# Fitting an antibody Fv to a bacterial DUF2190 protein

The site on this bacterial DUF2190 domain-containing protein poses a problem of mixed chemistry. Prolines and valines lie among charged side chains and exposed backbone groups, so a binder must cover nonpolar surface while compensating the polar atoms it takes away from water. The binder here is an antibody Fv. All structures and binding effects described below are inferred by computation, and none is measured.

Target sequence: MTMRTISKSRRAGGPIPPYRIVKPGAVEGQVVLAAAPTDALKGTTGQLGVSSGERVDVDLGGIPEVELGGTVANGDPLTSDASGKAVKAQPVAGANVRIIGFADAAGTNGTVINYIFAPGVMQG

Starting Fv: VH: EVQLVQSGAEVKKPGESLKISCKGSGYTFSKSDLGWVRQMPGKGLEWMGDIDVKWDFTYYSEKFKVQVTISADKSISTAYLQWSSLKASDTAMYYCARHYLGPMSGLAYWGQGTLVTVSS VL: DIVMTQTPLSLSVTPGQPASISCRSSQSLFQYIPNIYLHWYLQKPGQSPQLLIYEASNLFEGVPDRFSGSGSGTDFTLKISRVEAEDVGVYYCMQGGSFPPTFGQGTKVEIK

In silico complex, binder last:
């Protein structure tokens, strides 16, 4: 199976590990590590981590990869934990959660999986 | 058997530097996040910060982020907590602890603690 | 930061009797994801803390089944069905789901 992603180079507004969810930084063109399910989840980084101020490729489409921060099943909607790792989105009734997409494999904390990029808002 | 073994007690003067260690064994060191917890004499537990050892990425409590540096050396399975300039208020017990299932999961395995005493 | 408030702060229990410790968070710990990252620790006199309960209700390996955890939202409870002499120490709750992780102030459990 051929994986496809759409990537853009961005400035890192802080250190960003590999395979993490990012959000917009303080200045235009900057990204920082996502830290919450309510952050504006923009994309994921690839296999190379970066220091603050370095350029990082952000995957903005297709079937990219992300590190898990907990257990997910194949097809689960994904949001960000406090470390920018992907976790299952399951908002309570009436709550709005930001998602980055849907798991394309099952996995547990520390596993890097493919996911279907589909950013949006999910209401419980 | 998972073990975290910390360096021994330290007696220091204000203004001195210090680096204490926490050596992990019985697990793949780089697969788990490791945290540091302070306990001042007669007080409760305070989270200081975590290190994602796999990626060498640190998360700090706002209170501690300018006071300490957290680091790790994967080649010897050892994490560190260090001060560039100690204060008397740094007198406390310091624990390292390993997260169970991920950074939001509980601190499952704890070191024995390192007592740091800072006095004139 | 999420404030974790424990009650009581001190508890004196006759051996063999039940004990219950409450932990209340300033915000709900269960809103966006399925896990409840609320954990309970015991620090016995002169020892490091040890994990008792993880994720609100799961008994950690090797912990006696007289310990149980329950709760959701903002209100959580640790129960000891029959207190034994080895259960003496300070109990802490901790939330790990919202940065930064925060501990309760502790509940000292003593034997009468």
């Amino acid at each position: 199976m051929t994986m496809r992603t759409i990537s853009k180079s961005r400035r890192a507004g802080g250190p960003i590990p590999p395979y993490r969810i990012v959000k917009p930084g303080a200045v235009e063109g900057q990204v920082v590590l996502a830290a919450a399910p309510t952050d504006a989840l923009k994309g994921t980084t690839g296999q190379l981590g970066v220091s603050s101020g370095e350029r990082v490729d952000v995957d903005l489409g297709g079937i990219p990869e992300v590190e898990l921060g907990g257990t997910v099943a194949n097809g689960d909607p994904l949001t960000s934990d406090a470390s920018g790792k992907a976790v299952k989105a399951q908002p309570v009734a009436g709550a709005n959660v930001r998602i980055i997409g849907f798991a394309d494999a099952a996995g547990t904390n520390g596993t890097v999986i493919n996911y279907i990029f589909a950013p949006g808002v999910m209401q419980g | 058997e998972v073990q975290l073994v910390q360096s021994g007690a330290e007696v220091k003067k204000p203004g001195e530097s210090l680096k204490i260690s926490c050596k992990g064994s019985g697990y793949t060191f780089s697969k788990s996040d490791l945290g540091w917890v302070r306990q001042m004499p007669g007080k409760g537990l305070e989270w200081m910060g975590d290190i994602d050892v796999k990626w060498d990425f640190t998360y700090y409590s706002e209170k501690f982020k300018v006071q300490v540096t957290i680091s790790a050396d994967k080649s010897i399975s050892t994490a560190y907590l260090q001060w560039s300039s100690l204060k008397a208020s740094d007198t406390a017990m310091y624990y390292c602890a390993r997260h169970y299932l991920g950074p939001m999961s509980g601190l499952a395995y704890w070191g024995q603690g390192t007592l740091v005493t800072v006095s004139s | 930061d999420i404030v974790m408030t424990q009650t009581p702060l001190s508890l004196s229990v006759t051996p063999g009797q039940p004990a219950s410790i409450s932990c209340r968070s300033s915000q709900s710990l269960f809103q966006y994801i399925p896990n409840i990252y609320l954990h309970w620790y015991l620090q016995k006199p002169g020892q490091s803390p040890q994990l008792l309960i993880y994720e609100a209700s799961n008994l950690f390996e090797g912990v006696p089944d007289r310990f149980s955890g329950s709760g959701s939202g903002t209100d959580f409870t640790l129960k000891i069905s029959r207190v034994e002499a080895e259960d003496v120490g300070v109990y802490y709750c901790m939330q790990g789901g919202s940065f930064p992780p925060t501990f309760g102030q502790g509940t000292k459990v003593e034997i009468k």

Residues are numbered sequentially along each chain, without an antibody numbering scheme. Each mutant is compared with the parent, meaning the best design so far.

## Contacts of CDR-H2, CDR-L1 and CDR-H3

The heavy-chain K54→N mutant is predicted to bind the target far worse. In the parent, this CDR-H2 lysine hydrogen-bonds to the backbone of target G110; with asparagine, the complex cannot be modelled reliably. Asparagine can also donate hydrogen bonds, but it is probably too short to span this gap. Lysine stays.

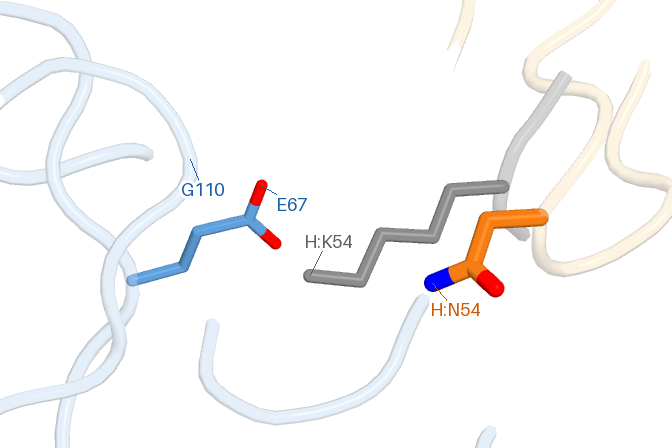
Heavy-chain K54→N is shown with the old side chain in gray, the new one in orange, and target E67 and G110 in blue. In every panel, a dashed line is a polar contact in that particular model; a bond that most other predictions lack is treated as absent in the text.

Light-chain Q31→P, in CDR-L1, leaves predicted affinity about where it is. Both residues make a backbone-to-backbone hydrogen bond with target V92, which may explain why such different side chains serve equally. Neighbouring light-chain F30 loses its packing against V92 at no evident cost. The parent keeps glutamine.

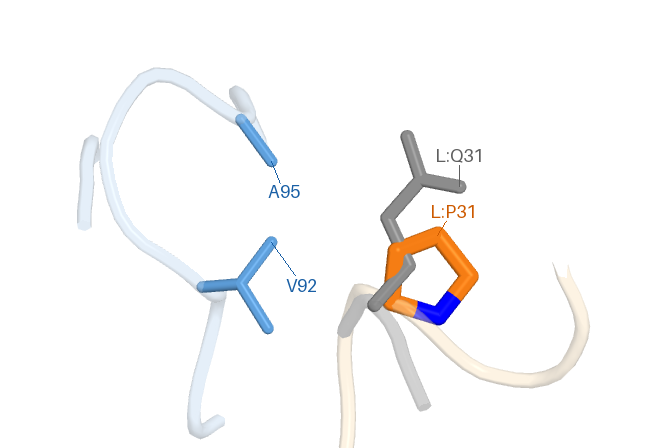
Light-chain Q31→P is shown with target V92 and A95.

The heavy-chain W55→L mutant is expected to bind far less tightly than the parent. This CDR-H2 tryptophan lies against target P17, P18 and Y19 and hydrogen-bonds to target E67, whereas the mutant has no dependable predicted binding mode. Leucine lacks both the broad ring and the indole NH, and either loss could matter. The change is dropped.

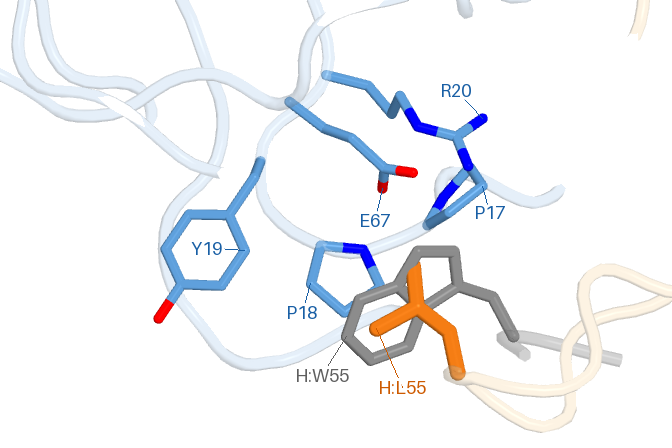
Heavy-chain W55→L is shown with target P17, P18, Y19, R20 and E67.

For heavy-chain M104→L, in CDR-H3, the prediction is a loss of binding. Methionine rests against target D81, and leucine touches both D81 and A82. Elsewhere, heavy-chain F57 gains contact with target G49, while light-chain F30 leaves target V92. These contacts do not readily explain the loss, although branched leucine may fit less comfortably than flexible methionine. Methionine is retained.

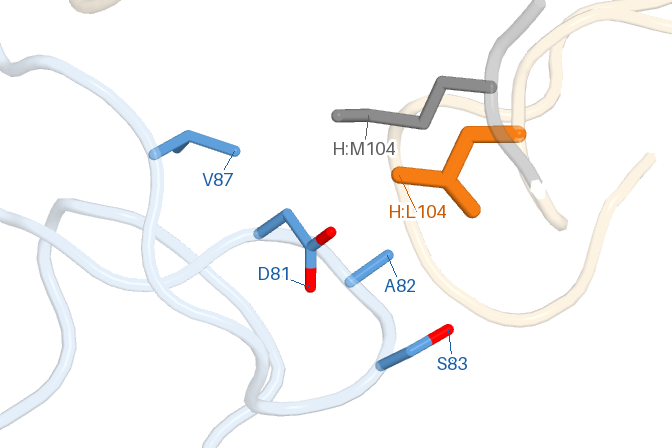
Heavy-chain M104→L is shown with target D81, A82, S83 and V87.

## The charged patch around target R20

If heavy-chain D52→E is introduced, binding is predicted to improve. The CDR-H2 aspartate forms a salt bridge with target R20. Glutamate, longer by a methylene group, keeps that bridge and also pairs with target K85, although it comes near the like charge of target E67. The added reach seems to outweigh the repulsion, and this mutant becomes the parent.

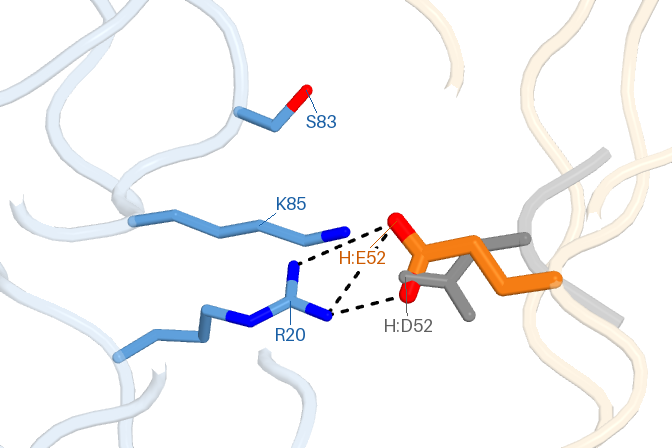
Heavy-chain D52→E is shown with target R20, S83 and K85.

If heavy-chain E52→Q is made, the parent is expected to remain by far the better binder. In place of the complex bridged to target R20 and K85, no convincing arrangement emerges. Glutamine has nearly the shape of glutamate but no charge, so the comparison points to charge as the important property. Glutamate stays.

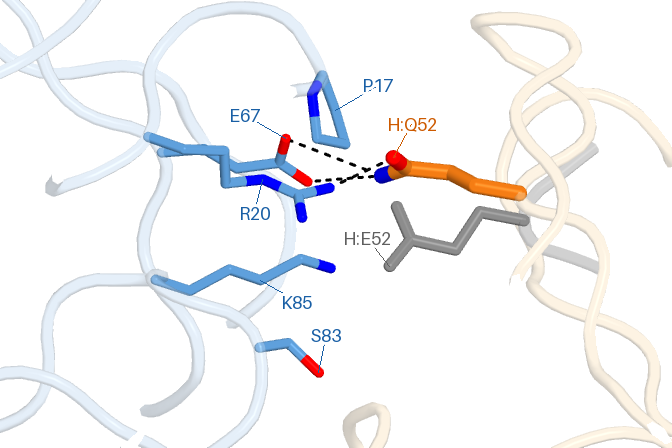
Heavy-chain E52→Q is shown with target residues including R20, E67 and K85.

## The light-chain loops

The light-chain G97→L mutant is predicted to bind the target better. Glycine at this CDR-L3 position only grazes target A82, whereas leucine packs against target P37. A proline ring offers a nonpolar face, and covering it with an aliphatic side chain plausibly accounts for the gain. Leucine is carried forward.

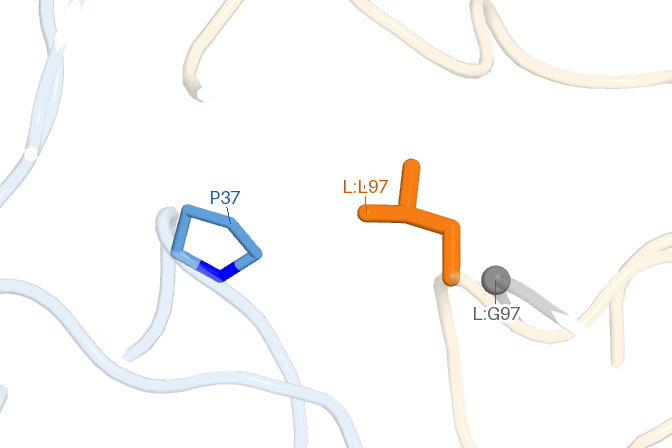
Light-chain G97→L is shown with target P37.

Light-chain Y32→Q weakens predicted affinity. The CDR-L1 tyrosine spreads across target P37, T38, N96 and V97. Glutamine still meets P37 and V97 and preserves the backbone hydrogen bond with target Q90, but it gives up T38 and N96. A slender polar side chain apparently cannot cover this surface as an aromatic ring does, and tyrosine is kept.

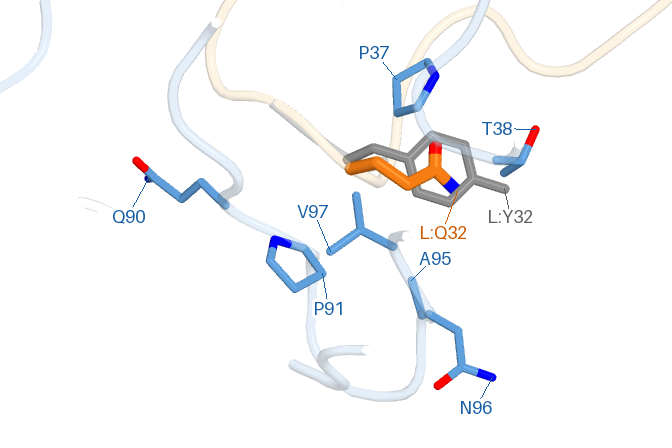
Light-chain Y32→Q is shown with target residues including P37, T38, Q90, N96 and V97.

The light-chain I33→L mutant is expected to bind about as well as the parent. Both isomers pack against target V87 from CDR-L1. Leucine also reaches target P37, and light-chain F30 gains contact with target V92, but added contacts need not mean added binding energy. The parent is unchanged.

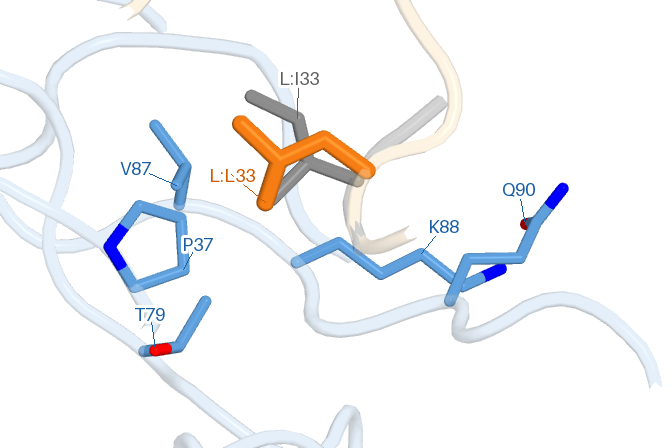
Light-chain I33→L is shown with target P37, T79, V87, K88 and Q90.

For light-chain F99→R, the prediction is a large gain in binding. The CDR-L3 phenylalanine simply rests on target A82, while arginine hydrogen-bonds to the backbone of A82 and to target S83. This target loop seems better served by a long hydrogen-bond donor than by a nonpolar ring. Shifts elsewhere may contribute: heavy-chain E52 no longer sits close to target E67, and light-chain F30 takes over packing against target V92 from light-chain Q31. This mutant becomes the parent.

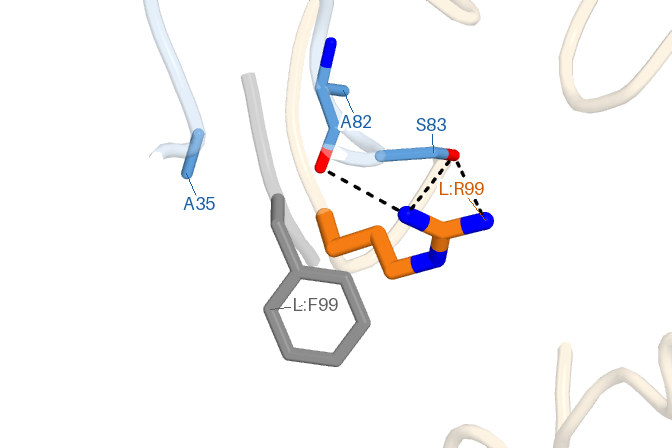
Light-chain F99→R is shown with target A35, A82 and S83.

If light-chain F30→G is introduced, predicted binding stays about the same. The CDR-L1 phenylalanine lies against target V92, which glycine hardly reaches. Since a whole ring can be removed with so little effect, this packing probably contributes little. The parent keeps phenylalanine.

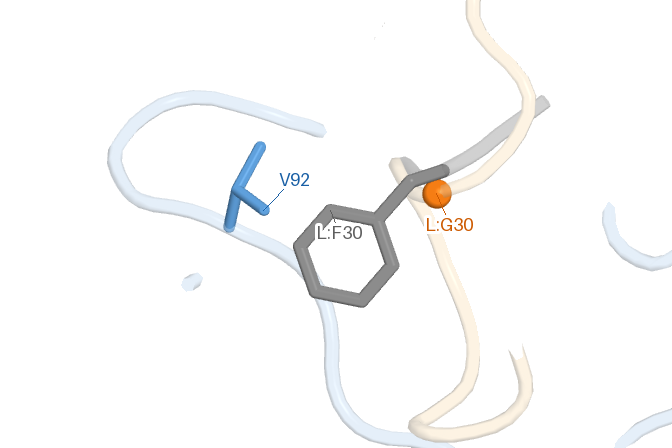
Light-chain F30→G is shown with target V92.

If light-chain G96→A is made, the mutant is expected to match the parent as a binder. Neither residue makes lasting contact with the target from this CDR-L3 position. Light-chain I33 loses its packing against target V87 without apparent penalty. The added methyl group seems tolerated, but it is not carried forward.

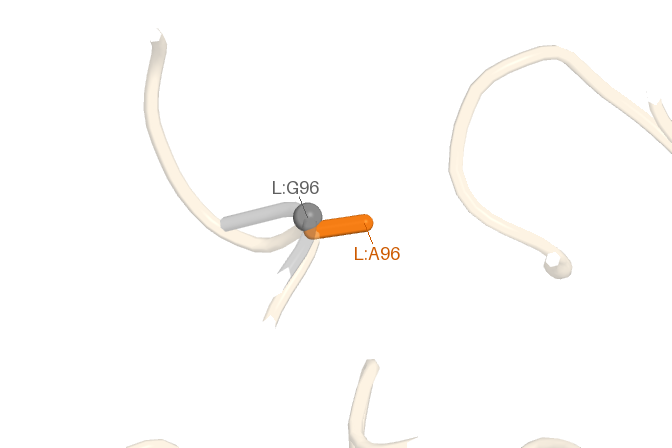
Light-chain G96→A is shown, with no target residue near enough to be drawn.

## Contacts near target K85, V87 and N109

The heavy-chain D33→Q mutant is predicted to bind the target worse. The CDR-H1 aspartate only brushes target K85, and glutamine has no persistent target contact. In CDR-H2, heavy-chain K54 loses its hydrogen bond to target G110, while heavy-chain W55 gains packing against target P17. The aspartate may therefore act indirectly, by positioning that loop or by attracting target K85 from a distance. It is retained.

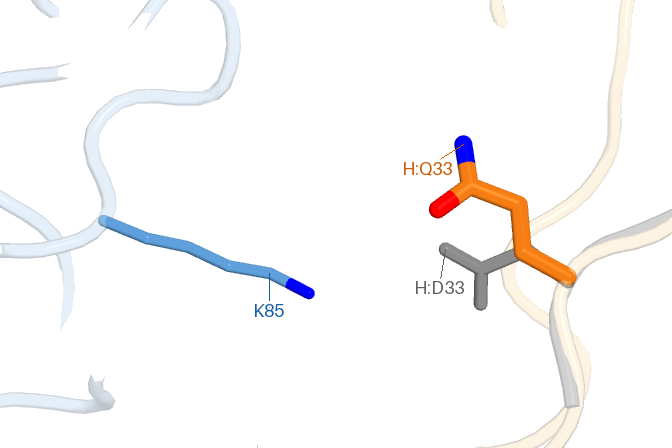
Heavy-chain D33→Q is shown with target K85.

Light-chain I33→V leaves computed affinity essentially as it is. Isoleucine packs against target V87, whereas the smaller valine merely skims target P37, T79, V87, K88 and Q90. Together with the leucine mutant, this suggests that the position does not demand an exact aliphatic shape. Isoleucine stays.

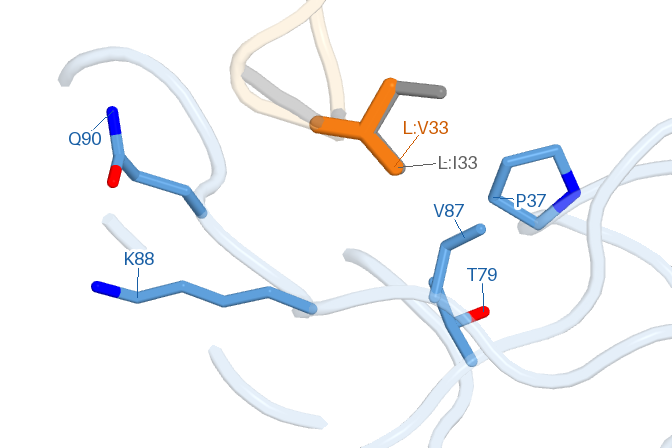
Light-chain I33→V is shown with target P37, T79, V87, K88 and Q90.

The heavy-chain G102→S mutant is expected to bind about as tightly as the parent. In CDR-H3, serine turns glycine's glancing contact with target N109 into closer packing, while light-chain I33 loses its packing against target V87. These effects may be small or may cancel. The change is not adopted.

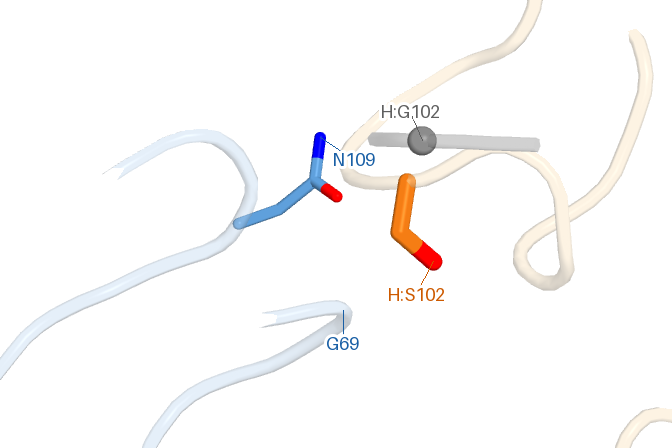
Heavy-chain G102→S is shown with target G69 and N109.

## CDR-H2 against the target segment from P15 to R20

For heavy-chain E52→W, the prediction is a large loss of binding. Glutamate in the present parent forms a salt bridge with target R20, and the tryptophan mutant cannot be placed on the target with any certainty. Like glutamine, tryptophan removes the negative charge, which is the simplest explanation for both outcomes, though its bulk may also interfere. Glutamate is kept.

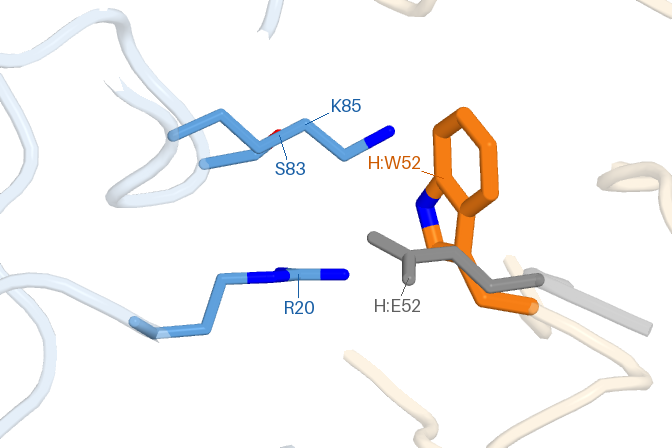
Heavy-chain E52→W is shown with target R20, S83 and K85.

If heavy-chain F57→V is introduced, binding is predicted to weaken. Phenylalanine covers target P15, I16 and P17, but valine meets only the prolines. Nearby, heavy-chain K54 loses its bond to target G110, and heavy-chain W55 gains target P17 while losing its packing against target Y19 and its bond to target E67. The phenyl ring thus appears to help seat the whole loop, and it stays.

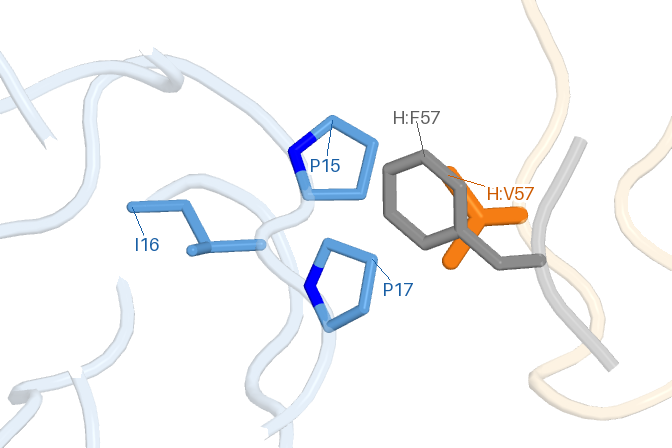
Heavy-chain F57→V is shown with target P15, I16 and P17.

## The interface as a whole

The best design of the series combines heavy-chain D52→E with light-chain G97→L + F99→R. It is predicted to bind far better than the starting Fv, and its interface is modelled with confidence.

Its sequence is: VH: EVQLVQSGAEVKKPGESLKISCKGSGYTFSKSDLGWVRQMPGKGLEWMGDIEVKWDFTYYSEKFKVQVTISADKSISTAYLQWSSLKASDTAMYYCARHYLGPMSGLAYWGQGTLVTVSS VL: DIVMTQTPLSLSVTPGQPASISCRSSQSLFQYIPNIYLHWYLQKPGQSPQLLIYEASNLFEGVPDRFSGSGSGTDFTLKISRVEAEDVGVYYCMQGLSRPPTFGQGTKVEIK

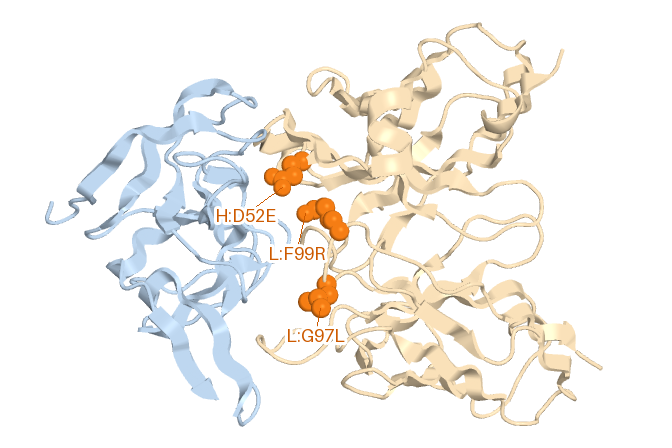
The whole complex is shown with the target in pale blue, the binder in pale orange, and the side chains that differ from the start as orange spheres.

On the heavy-chain side, the predictions favor an interface carried by CDR-H2. Position 52 needs a negative charge facing target R20, preferably from glutamate, although the added bridge to target K85 does not persist in the final model. Position 54 suits a long donor that reaches the backbone of target G110. Tryptophan at 55 and phenylalanine at 57 cover the target's proline-rich stretch from P15 to Y19, with the indole also bonding to target E67.

On the light-chain side, the predictions favor tyrosine at 32 for broad packing and arginine at 99 for hydrogen bonds to target A82 and S83. Leucine is preferred to glycine at 97, though its packing against target P37 is not among the final model's contacts. Light-chain positions 30, 31, 33 and 96, like heavy-chain 102, tolerate the substitutions tried.

The predictions argue against neutralizing heavy-chain 52, shortening heavy-chain 54, or exchanging the rings at heavy-chain 55 and 57 or light-chain 32 for smaller side chains. They also favor leaving heavy-chain D33 and M104 in place, even though their direct contacts with the target look modest.